# Editing a minibinder against replication factor A protein 3

The target is replication factor A protein 3 from the mushroom *Gymnopilus dilepis*.

Target sequence: MSQVQSLEKSTRVNASMLPLFKGKMVRLTGKVVQVDKENGVFIVEASDGGQVAVLDNKNVTVKDPIVEVIGKVIEDNCISMATCVNMGCDLDLKLVNDVVNLIHDPRFFGKIF

Starting binder sequence: MFFDDDDDDIEILALLKEAELLFDAYYKRYGESDQVKENKKALRRLVKGFSNPSNRRILIYFSKKMLKKMIKYLKKELQ

Every structure and every effect described here was computed; nothing was measured in a laboratory.

## Glu38Arg

The first design was built on the starting binder, which served as the template, the best design so far. It replaced Glu38, in the binder's helix 2, with arginine. The predicted effect was neutral, and the template stayed as it was. Glu38 had no lasting contact with the target, and neither did Arg38. The only recorded change was elsewhere, where the binder's Tyr26 let go of the target's Arg107. Reversing a charge probably mattered little here because no target residue was near enough to respond.

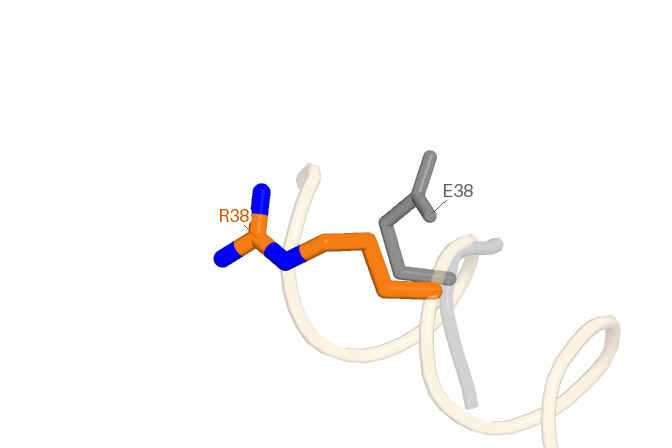
Close-up of Glu38Arg, old side chain in gray and new one in orange (target residues are blue throughout, but none is close enough to be drawn here). Throughout, dashed lines are the polar contacts of just the one model drawn; the text follows the consensus of the predictions, so the two can differ.

## Tyr73Val

Next, Tyr73 in the binder's helix 4 became valine. The predicted effect was negative, so the edit was dropped. Tyr73 lay against the target's Phe108, and Val73 still touched it, but with a much smaller side chain that has no aromatic ring. Nearby, the binder's Leu46 gained the target's Asp98 and Met66 gained Phe109, while Ile60 lost both its backbone hydrogen bond to Arg12 and its contact with Met87. The likely reason is that valine offers Phe108 less surface than tyrosine does.

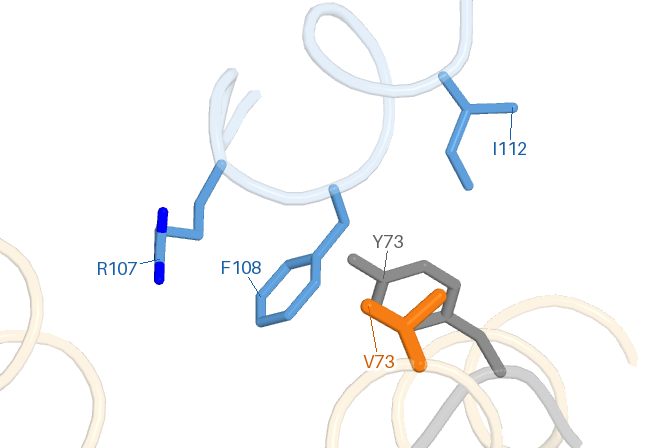
Close-up of Tyr73Val with the target's Arg107, Phe108 and Ile112.

## Arg45Leu

This design exchanged Arg45, in the middle of helix 2, for leucine. The predicted effect was strongly negative, and the template was kept. In the template, Arg45 formed a salt bridge with the target's Asp98. Leucine has no charge and cannot form one. The model could no longer place the binder on the target with any confidence, so there are no new contacts to read. The result suggests that a positive charge facing Asp98 was important to the predicted complex.

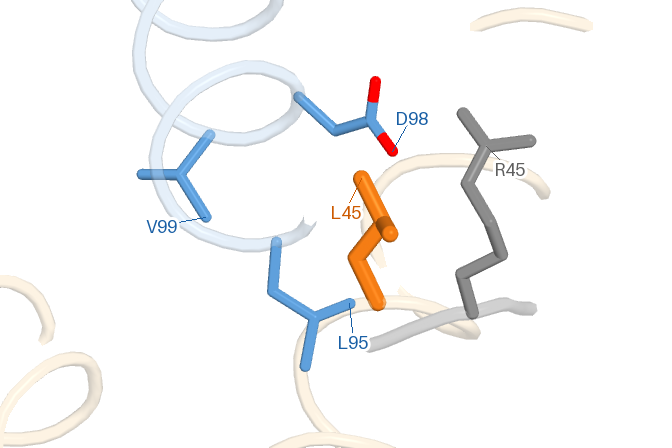
Close-up of Arg45Leu with the target's Leu95, Asp98 and Val99.

## Ala42Arg and Leu43Val

Two neighbors in helix 2 changed together: Ala42 to arginine and Leu43 to valine. The predicted effect was positive, and both edits were carried forward into a new template. Ala42 had touched only the target's Asp98, whereas Arg42 reached Asp98, Asn101 and Leu102. Position 43 kept its contact with Leu102 through a smaller side chain. There were losses too: the binder's Arg57 left Met87, Phe62 left Leu102, and Ile60 gave up its backbone hydrogen bond to Arg12. A long, positively charged side chain beside an aspartate is a plausible source of the gain, but the pair was tested as one, so the credit cannot be divided.

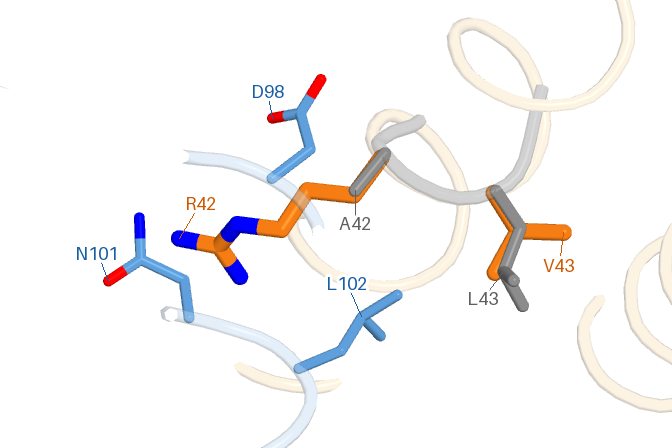
Close-up of Ala42Arg and Leu43Val with the target's Asp98, Asn101 and Leu102.

## Leu46His and Lys69Pro

On the new template, Leu46 in helix 2 became histidine and Lys69 in helix 4 became proline. The predicted effect was strongly negative, and neither edit was kept. Leu46 had rested against two hydrophobic target residues, Leu95 and Val99, and Lys69 had touched Ile112. The edited binder had no reliable placement on the target. Histidine is more polar than leucine, and proline tends to disrupt helices, so either edit could have done the damage.

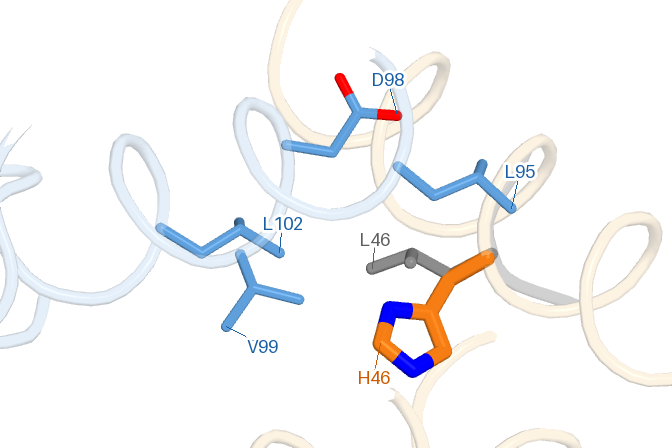
Close-up of Leu46His with the target's Leu95, Asp98, Val99 and Leu102.

## Asn39Asp

Here Asn39, in helix 2, became aspartate, a side chain of nearly the same size but with a negative charge. The predicted effect was negative, and the template did not change. Asn39 had touched the target's Leu102 and formed a hydrogen bond with Asp105. Asp39 instead sat near Asp105 with a matching negative charge, though it also made a salt bridge with the target's Arg107. Repulsion from Asp105 probably outweighed the attraction to Arg107. Other contacts were reshuffled, with gains at the binder's Gln35, Arg57 and Ile58 and losses at Leu46 and Tyr61.

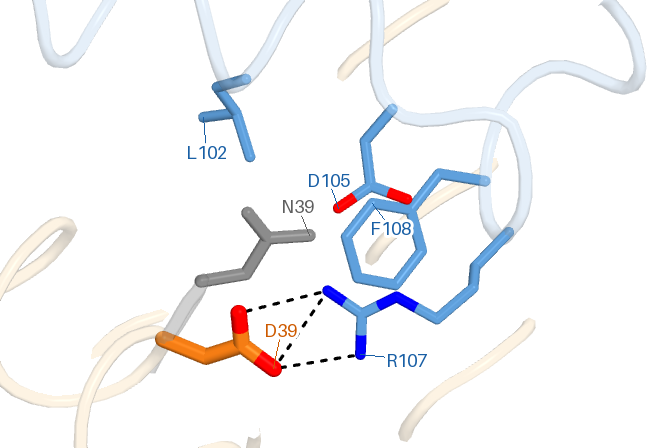
Close-up of Asn39Asp with the target's Leu102, Asp105, Arg107 and Phe108.

## Gln35Val and Lys69Leu

This design put valine at Gln35, in helix 2, and leucine at Lys69, in helix 4. Together they had a neutral predicted effect, and the template stayed in place. Gln35 had touched the target's Asp105, while Val35 touched Arg107. Lys69 had touched Ile112, and Leu69 held no lasting contact. Elsewhere, the binder's Asn39 gained Phe108 and Arg42 lost Leu102. The template seems to have tolerated the pair, although a small gain from one edit could be hiding a small loss from the other.

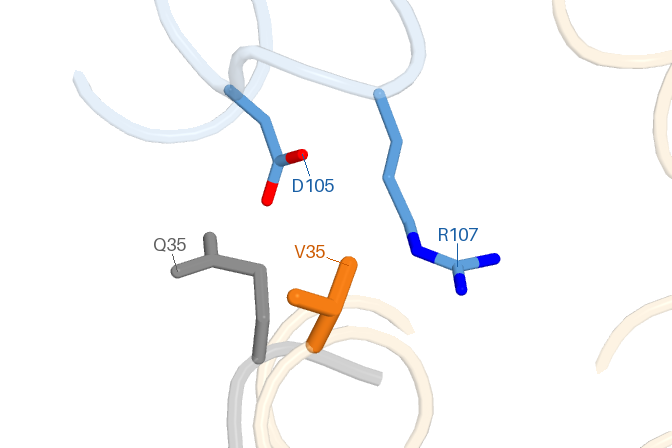
Close-up of Gln35Val with the target's Asp105 and Arg107.

## Leu46Phe and Lys69Leu

Leu46 came up again, this time changed to phenylalanine, alongside Lys69Leu. The predicted effect was strongly negative, and both edits were discarded. Leu46 had been in contact with the target's Leu95 and Val99, and Lys69 with Ile112, but the model could not settle the edited binder on the target. Lys69Leu had just been tolerated on this same template next to Gln35Val, which shifts suspicion to Phe46. Phenylalanine is hydrophobic like leucine but bulkier, so size may have been the problem.

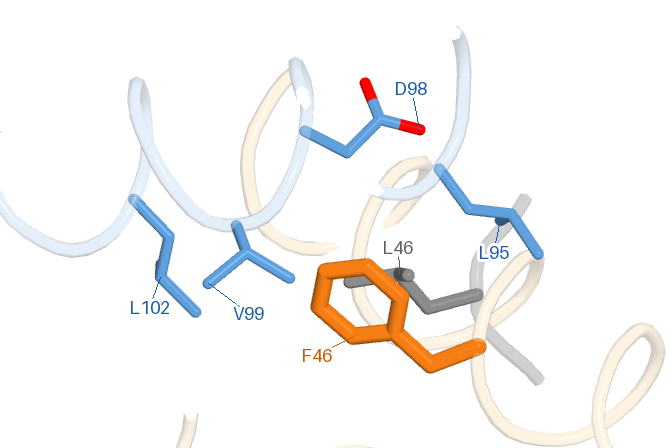
Close-up of Leu46Phe with the target's Leu95, Asp98, Val99 and Leu102.

## Val36Gln and Asn39Phe

Two helix 2 positions changed: Val36 to glutamine and Asn39 to phenylalanine. The predicted effect was strongly negative, and the template survived. Val36 had only grazed the target's Arg107, and so did Gln36. Phe39 touched more of the target than Asn39 had, reaching Leu102, Asp105, Arg107 and Phe108, but the hydrogen bond to Asp105 was gone. A hydrophobic ring cannot replace that polar interaction, which may explain part of the loss. The edits were not separated, and the extra contacts clearly did not rescue the design.

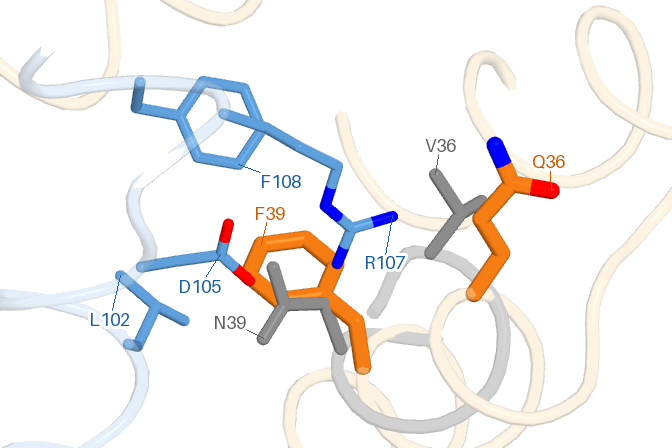
Close-up of Val36Gln and Asn39Phe with the target's Leu102, Asp105, Arg107 and Phe108.

## Arg42Gln and Met66Leu

This design changed Arg42, in helix 2, to glutamine and Met66, in helix 4, to leucine. The predicted effect was strongly negative, so neither edit went forward. Gln42 kept the target's Asp98 and Leu102 but lost Asn101, along with the positive charge. Met66 had touched Ile103 and Phe113, whereas Leu66 touched Leu102 and Ile103 and no longer reached Phe113. Either change might have hurt, and this design alone cannot say which weighed more.

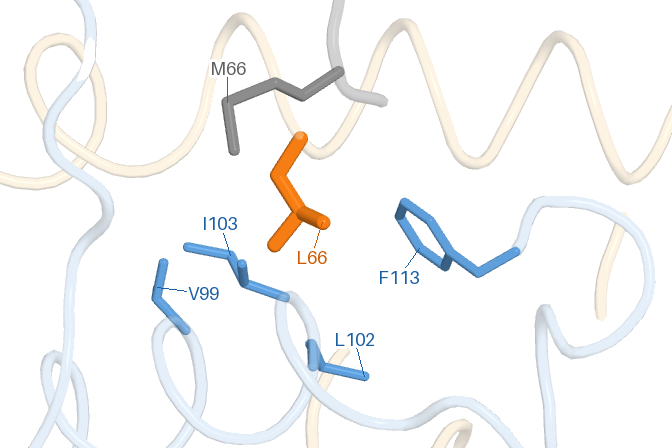
Close-up of Met66Leu with the target's Val99, Leu102, Ile103 and Phe113.

## Leu46Gly

Leu46 was now changed by itself, to glycine. The predicted effect was strongly negative, and the template remained. Leucine's contacts with the target's Leu95 and Val99 shrank to a faint touch on Leu95. Glycine has no side chain to fill the space, and the loss of hydrophobic contact is the probable cause. No second edit clouds this result, so it ties the penalty to position 46 directly.

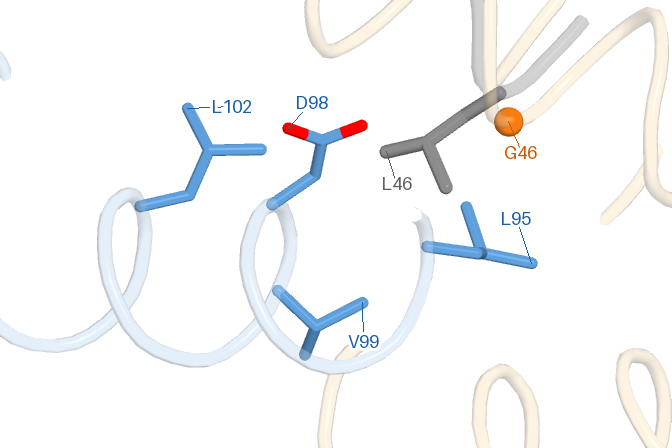
Close-up of Leu46Gly with the target's Leu95, Asp98, Val99 and Leu102.

## Arg42Gln

Glutamine at position 42 was then tried without a partner. The predicted effect was negative, though less so than when it was paired with Met66Leu, and the template was kept. Gln42 again held the target's Asp98 and Leu102 but not Asn101. The binder's Glu38 also came close to Asp98, setting two negative charges near each other. Losing the arginine's positive charge beside Asp98 is a reasonable explanation. The comparison also hints that Leu66 had added to the earlier penalty.

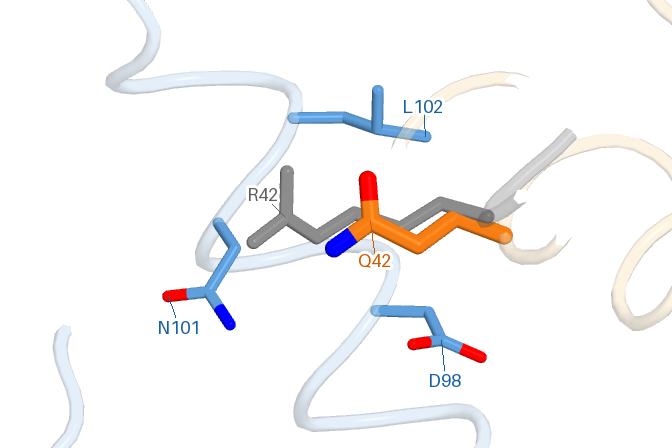
Close-up of Arg42Gln with the target's Asp98, Asn101 and Leu102.

## Met66Gln

Met66, in helix 4, became glutamine. The predicted effect was positive, and the edit was added to the template. Met66 had touched the target's Ile103 and Phe113, while Gln66 touched Ile112 and Phe113. Around it, the side chain of the binder's Arg57 gained a hydrogen bond to the backbone of Asn86, Phe62 gained Leu102, and Met70 gained Ile112; Arg42 lost Leu102. Glutamine is about as long as methionine, which may be how it kept Phe113 within reach despite being more polar.

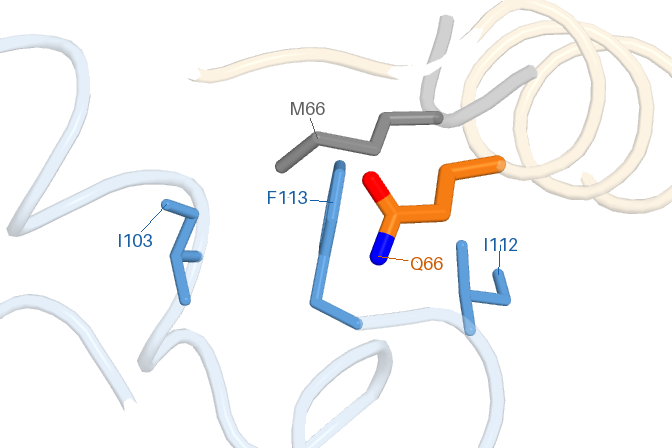
Close-up of Met66Gln with the target's Ile103, Ile112 and Phe113.

## Ser54Pro and Gln66Val

Ser54, in helix 3, became proline, and the new Gln66 became valine. The predicted effect was strongly negative, and the template stood. Ser54 had lightly touched the target's Asp90 and Leu91, and Pro54 kept only Asp90. Val66 met Ile103 and Phe109 in place of Ile112 and Phe113. The binder's Asn55 and Arg57 also lost their side-chain hydrogen bonds to the backbones of Asp92 and Asn86, even as Arg42 gained a salt bridge with Asp98. Proline in a helix and a shorter residue at 66 are both credible culprits.

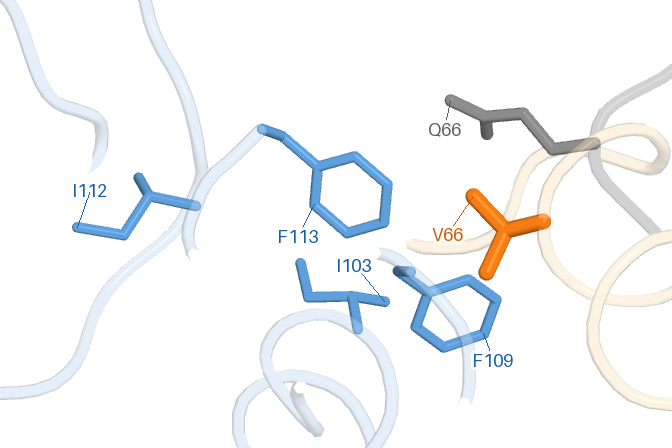
Close-up of Gln66Val with the target's Ile103, Phe109, Ile112 and Phe113.

## Val43Ile

Val43, in helix 2, was enlarged slightly to isoleucine. The predicted effect was negative, and valine was retained. Both side chains only brushed the target's Leu102, and no other contact changed. The contacts therefore do not explain the drop.

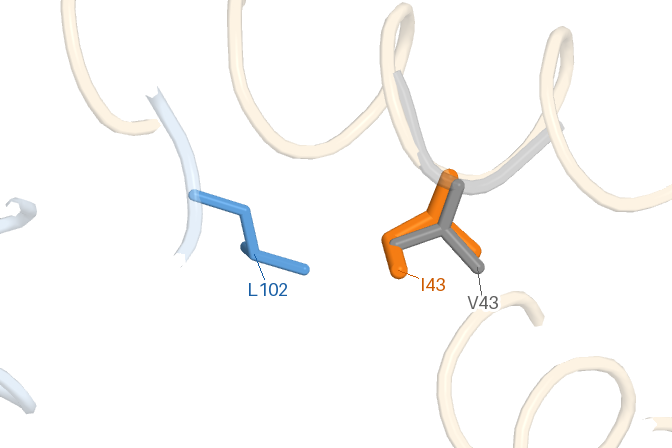
Close-up of Val43Ile with the target's Leu102.

## Arg42Lys

Arg42 was replaced by lysine, which keeps the positive charge. The predicted effect was strongly negative, and arginine stayed. Arg42 had touched the target's Asp98 and Asn101, but Lys42 touched only Leu102. The whole binder shifted on the target, and Asn39 lost both its contact with Leu102 and its hydrogen bond to Asp105. Positive charge alone was evidently not enough at this position, perhaps because lysine lacks arginine's broader charged group.

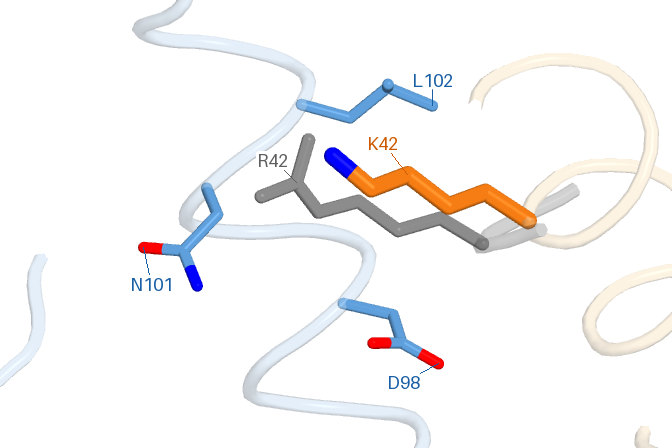
Close-up of Arg42Lys with the target's Asp98, Asn101 and Leu102.

## Ile60Lys

Ile60, in helix 3, became lysine. The predicted effect was positive, and the edit joined the template. Both residues made only marginal contact with the target's Arg12, and lysine brings no opposite charge to it. The one recorded gain was elsewhere, between the binder's Ser54 and the target's Asp90. These contacts do not account for the improvement.

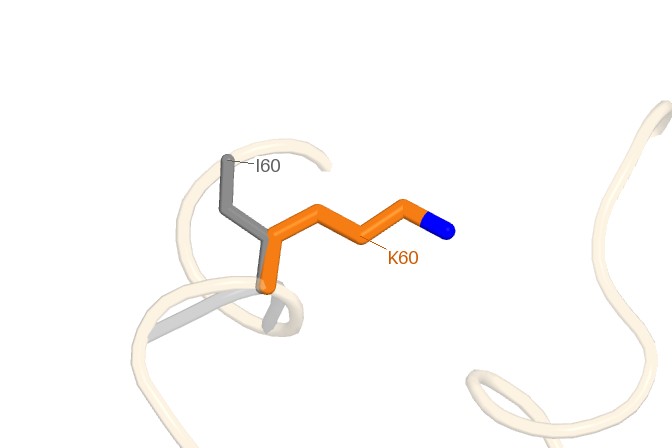
Close-up of Ile60Lys, with no target residue close enough to be drawn.

## Met70Phe

Met70, in helix 4, was changed to phenylalanine. The predicted effect was negative, and methionine was kept. Met70 had touched the target's Leu102, Phe108, Ile112 and Phe113; Phe70 held all but Leu102. The binder's Phe23 also lost Leu102, and Gln35 lost its contact and hydrogen bond with Asp105, while Tyr73 gained Ile112. Methionine's more flexible side chain may suit this crowded hydrophobic patch better than a rigid ring.

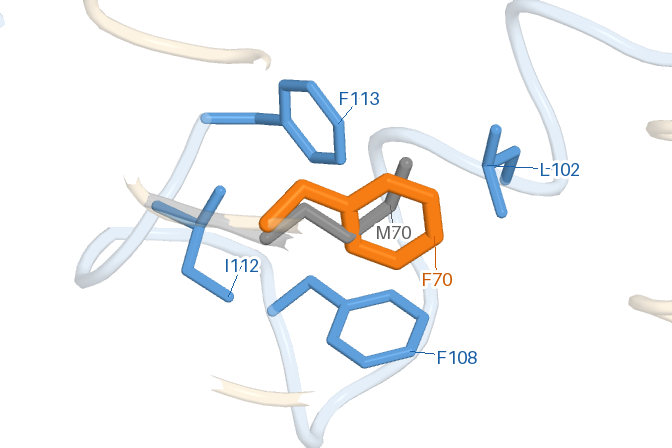
Close-up of Met70Phe with the target's Leu102, Phe108, Ile112 and Phe113.

## The final design

The best design overall carried Ala42Arg, Leu43Val, Met66Gln and Ile60Lys. Compared with the starting binder, the predicted effect of the four together was strongly positive.

Final binder sequence: MFFDDDDDDIEILALLKEAELLFDAYYKRYGESDQVKENKKRVRRLVKGFSNPSNRRILKYFSKKQLKKMIKYLKKELQ

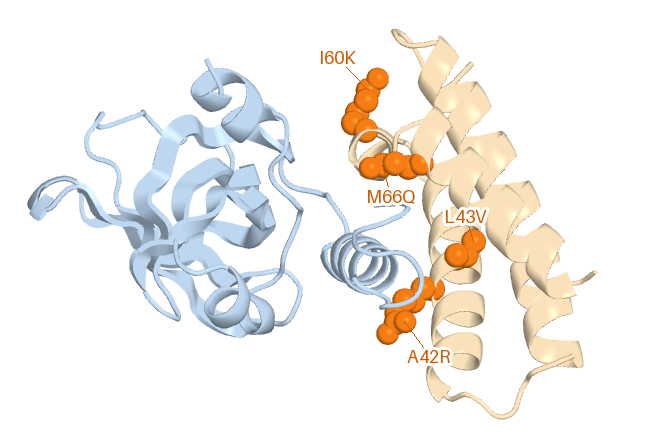
The whole final complex, with the target in pale blue, the binder in pale orange and the side chains that differ from the start as orange spheres.

## What this target wants from a binder

The predictions favor a helix 2 that combines positive charge with a well-fitted hydrophobic residue. Asp98 on the target is the focus. Arg45 forms a salt bridge with it, and leucine there was strongly unfavorable. At position 42, arginine was better than glutamine or lysine, so both its charge and its shape seem to count. Between them, leucine at position 46 meets the target's Leu95 and Val99. Glycine alone was strongly unfavorable there, and histidine and phenylalanine also failed, though each was tested with a second edit.

Farther along the same helix, position 39 calls for a neutral polar residue that can form a hydrogen bond with the target's Asp105. Aspartate was worse, and phenylalanine failed in a paired design. Valine is preferred over isoleucine at position 43, for reasons the contacts do not show.

Helix 4 covers the target's hydrophobic end, around Phe108, Ile112 and Phe113. Tyrosine at 73 and methionine at 70 were each better than the one replacement tried. Position 66 favors a long, unbranched side chain that reaches Phe113: glutamine beat methionine, while leucine and valine, which lost that contact, appeared only in paired designs that did badly.

Some positions are more forgiving. Glu38 could become arginine without a predicted cost, and Gln35Val with Lys69Leu was neutral as a pair. Lysine at 60 helped without a clear reason. The binder's Phe23, Asn55, Ile58 and Tyr61 also contact the target in the final model, but they were never varied, so their importance remains untested.

What to avoid, on these predictions, is negative charge near Asp98 or Asp105, the loss of arginine at 42 or 45, and any change to Leu46 made without strong reason. Proline within the helices is also a risk, though it was tried only alongside other edits. Nor is adding contacts a dependable goal in itself, since phenylalanine at 39 touched more of the target in a design that fared far worse.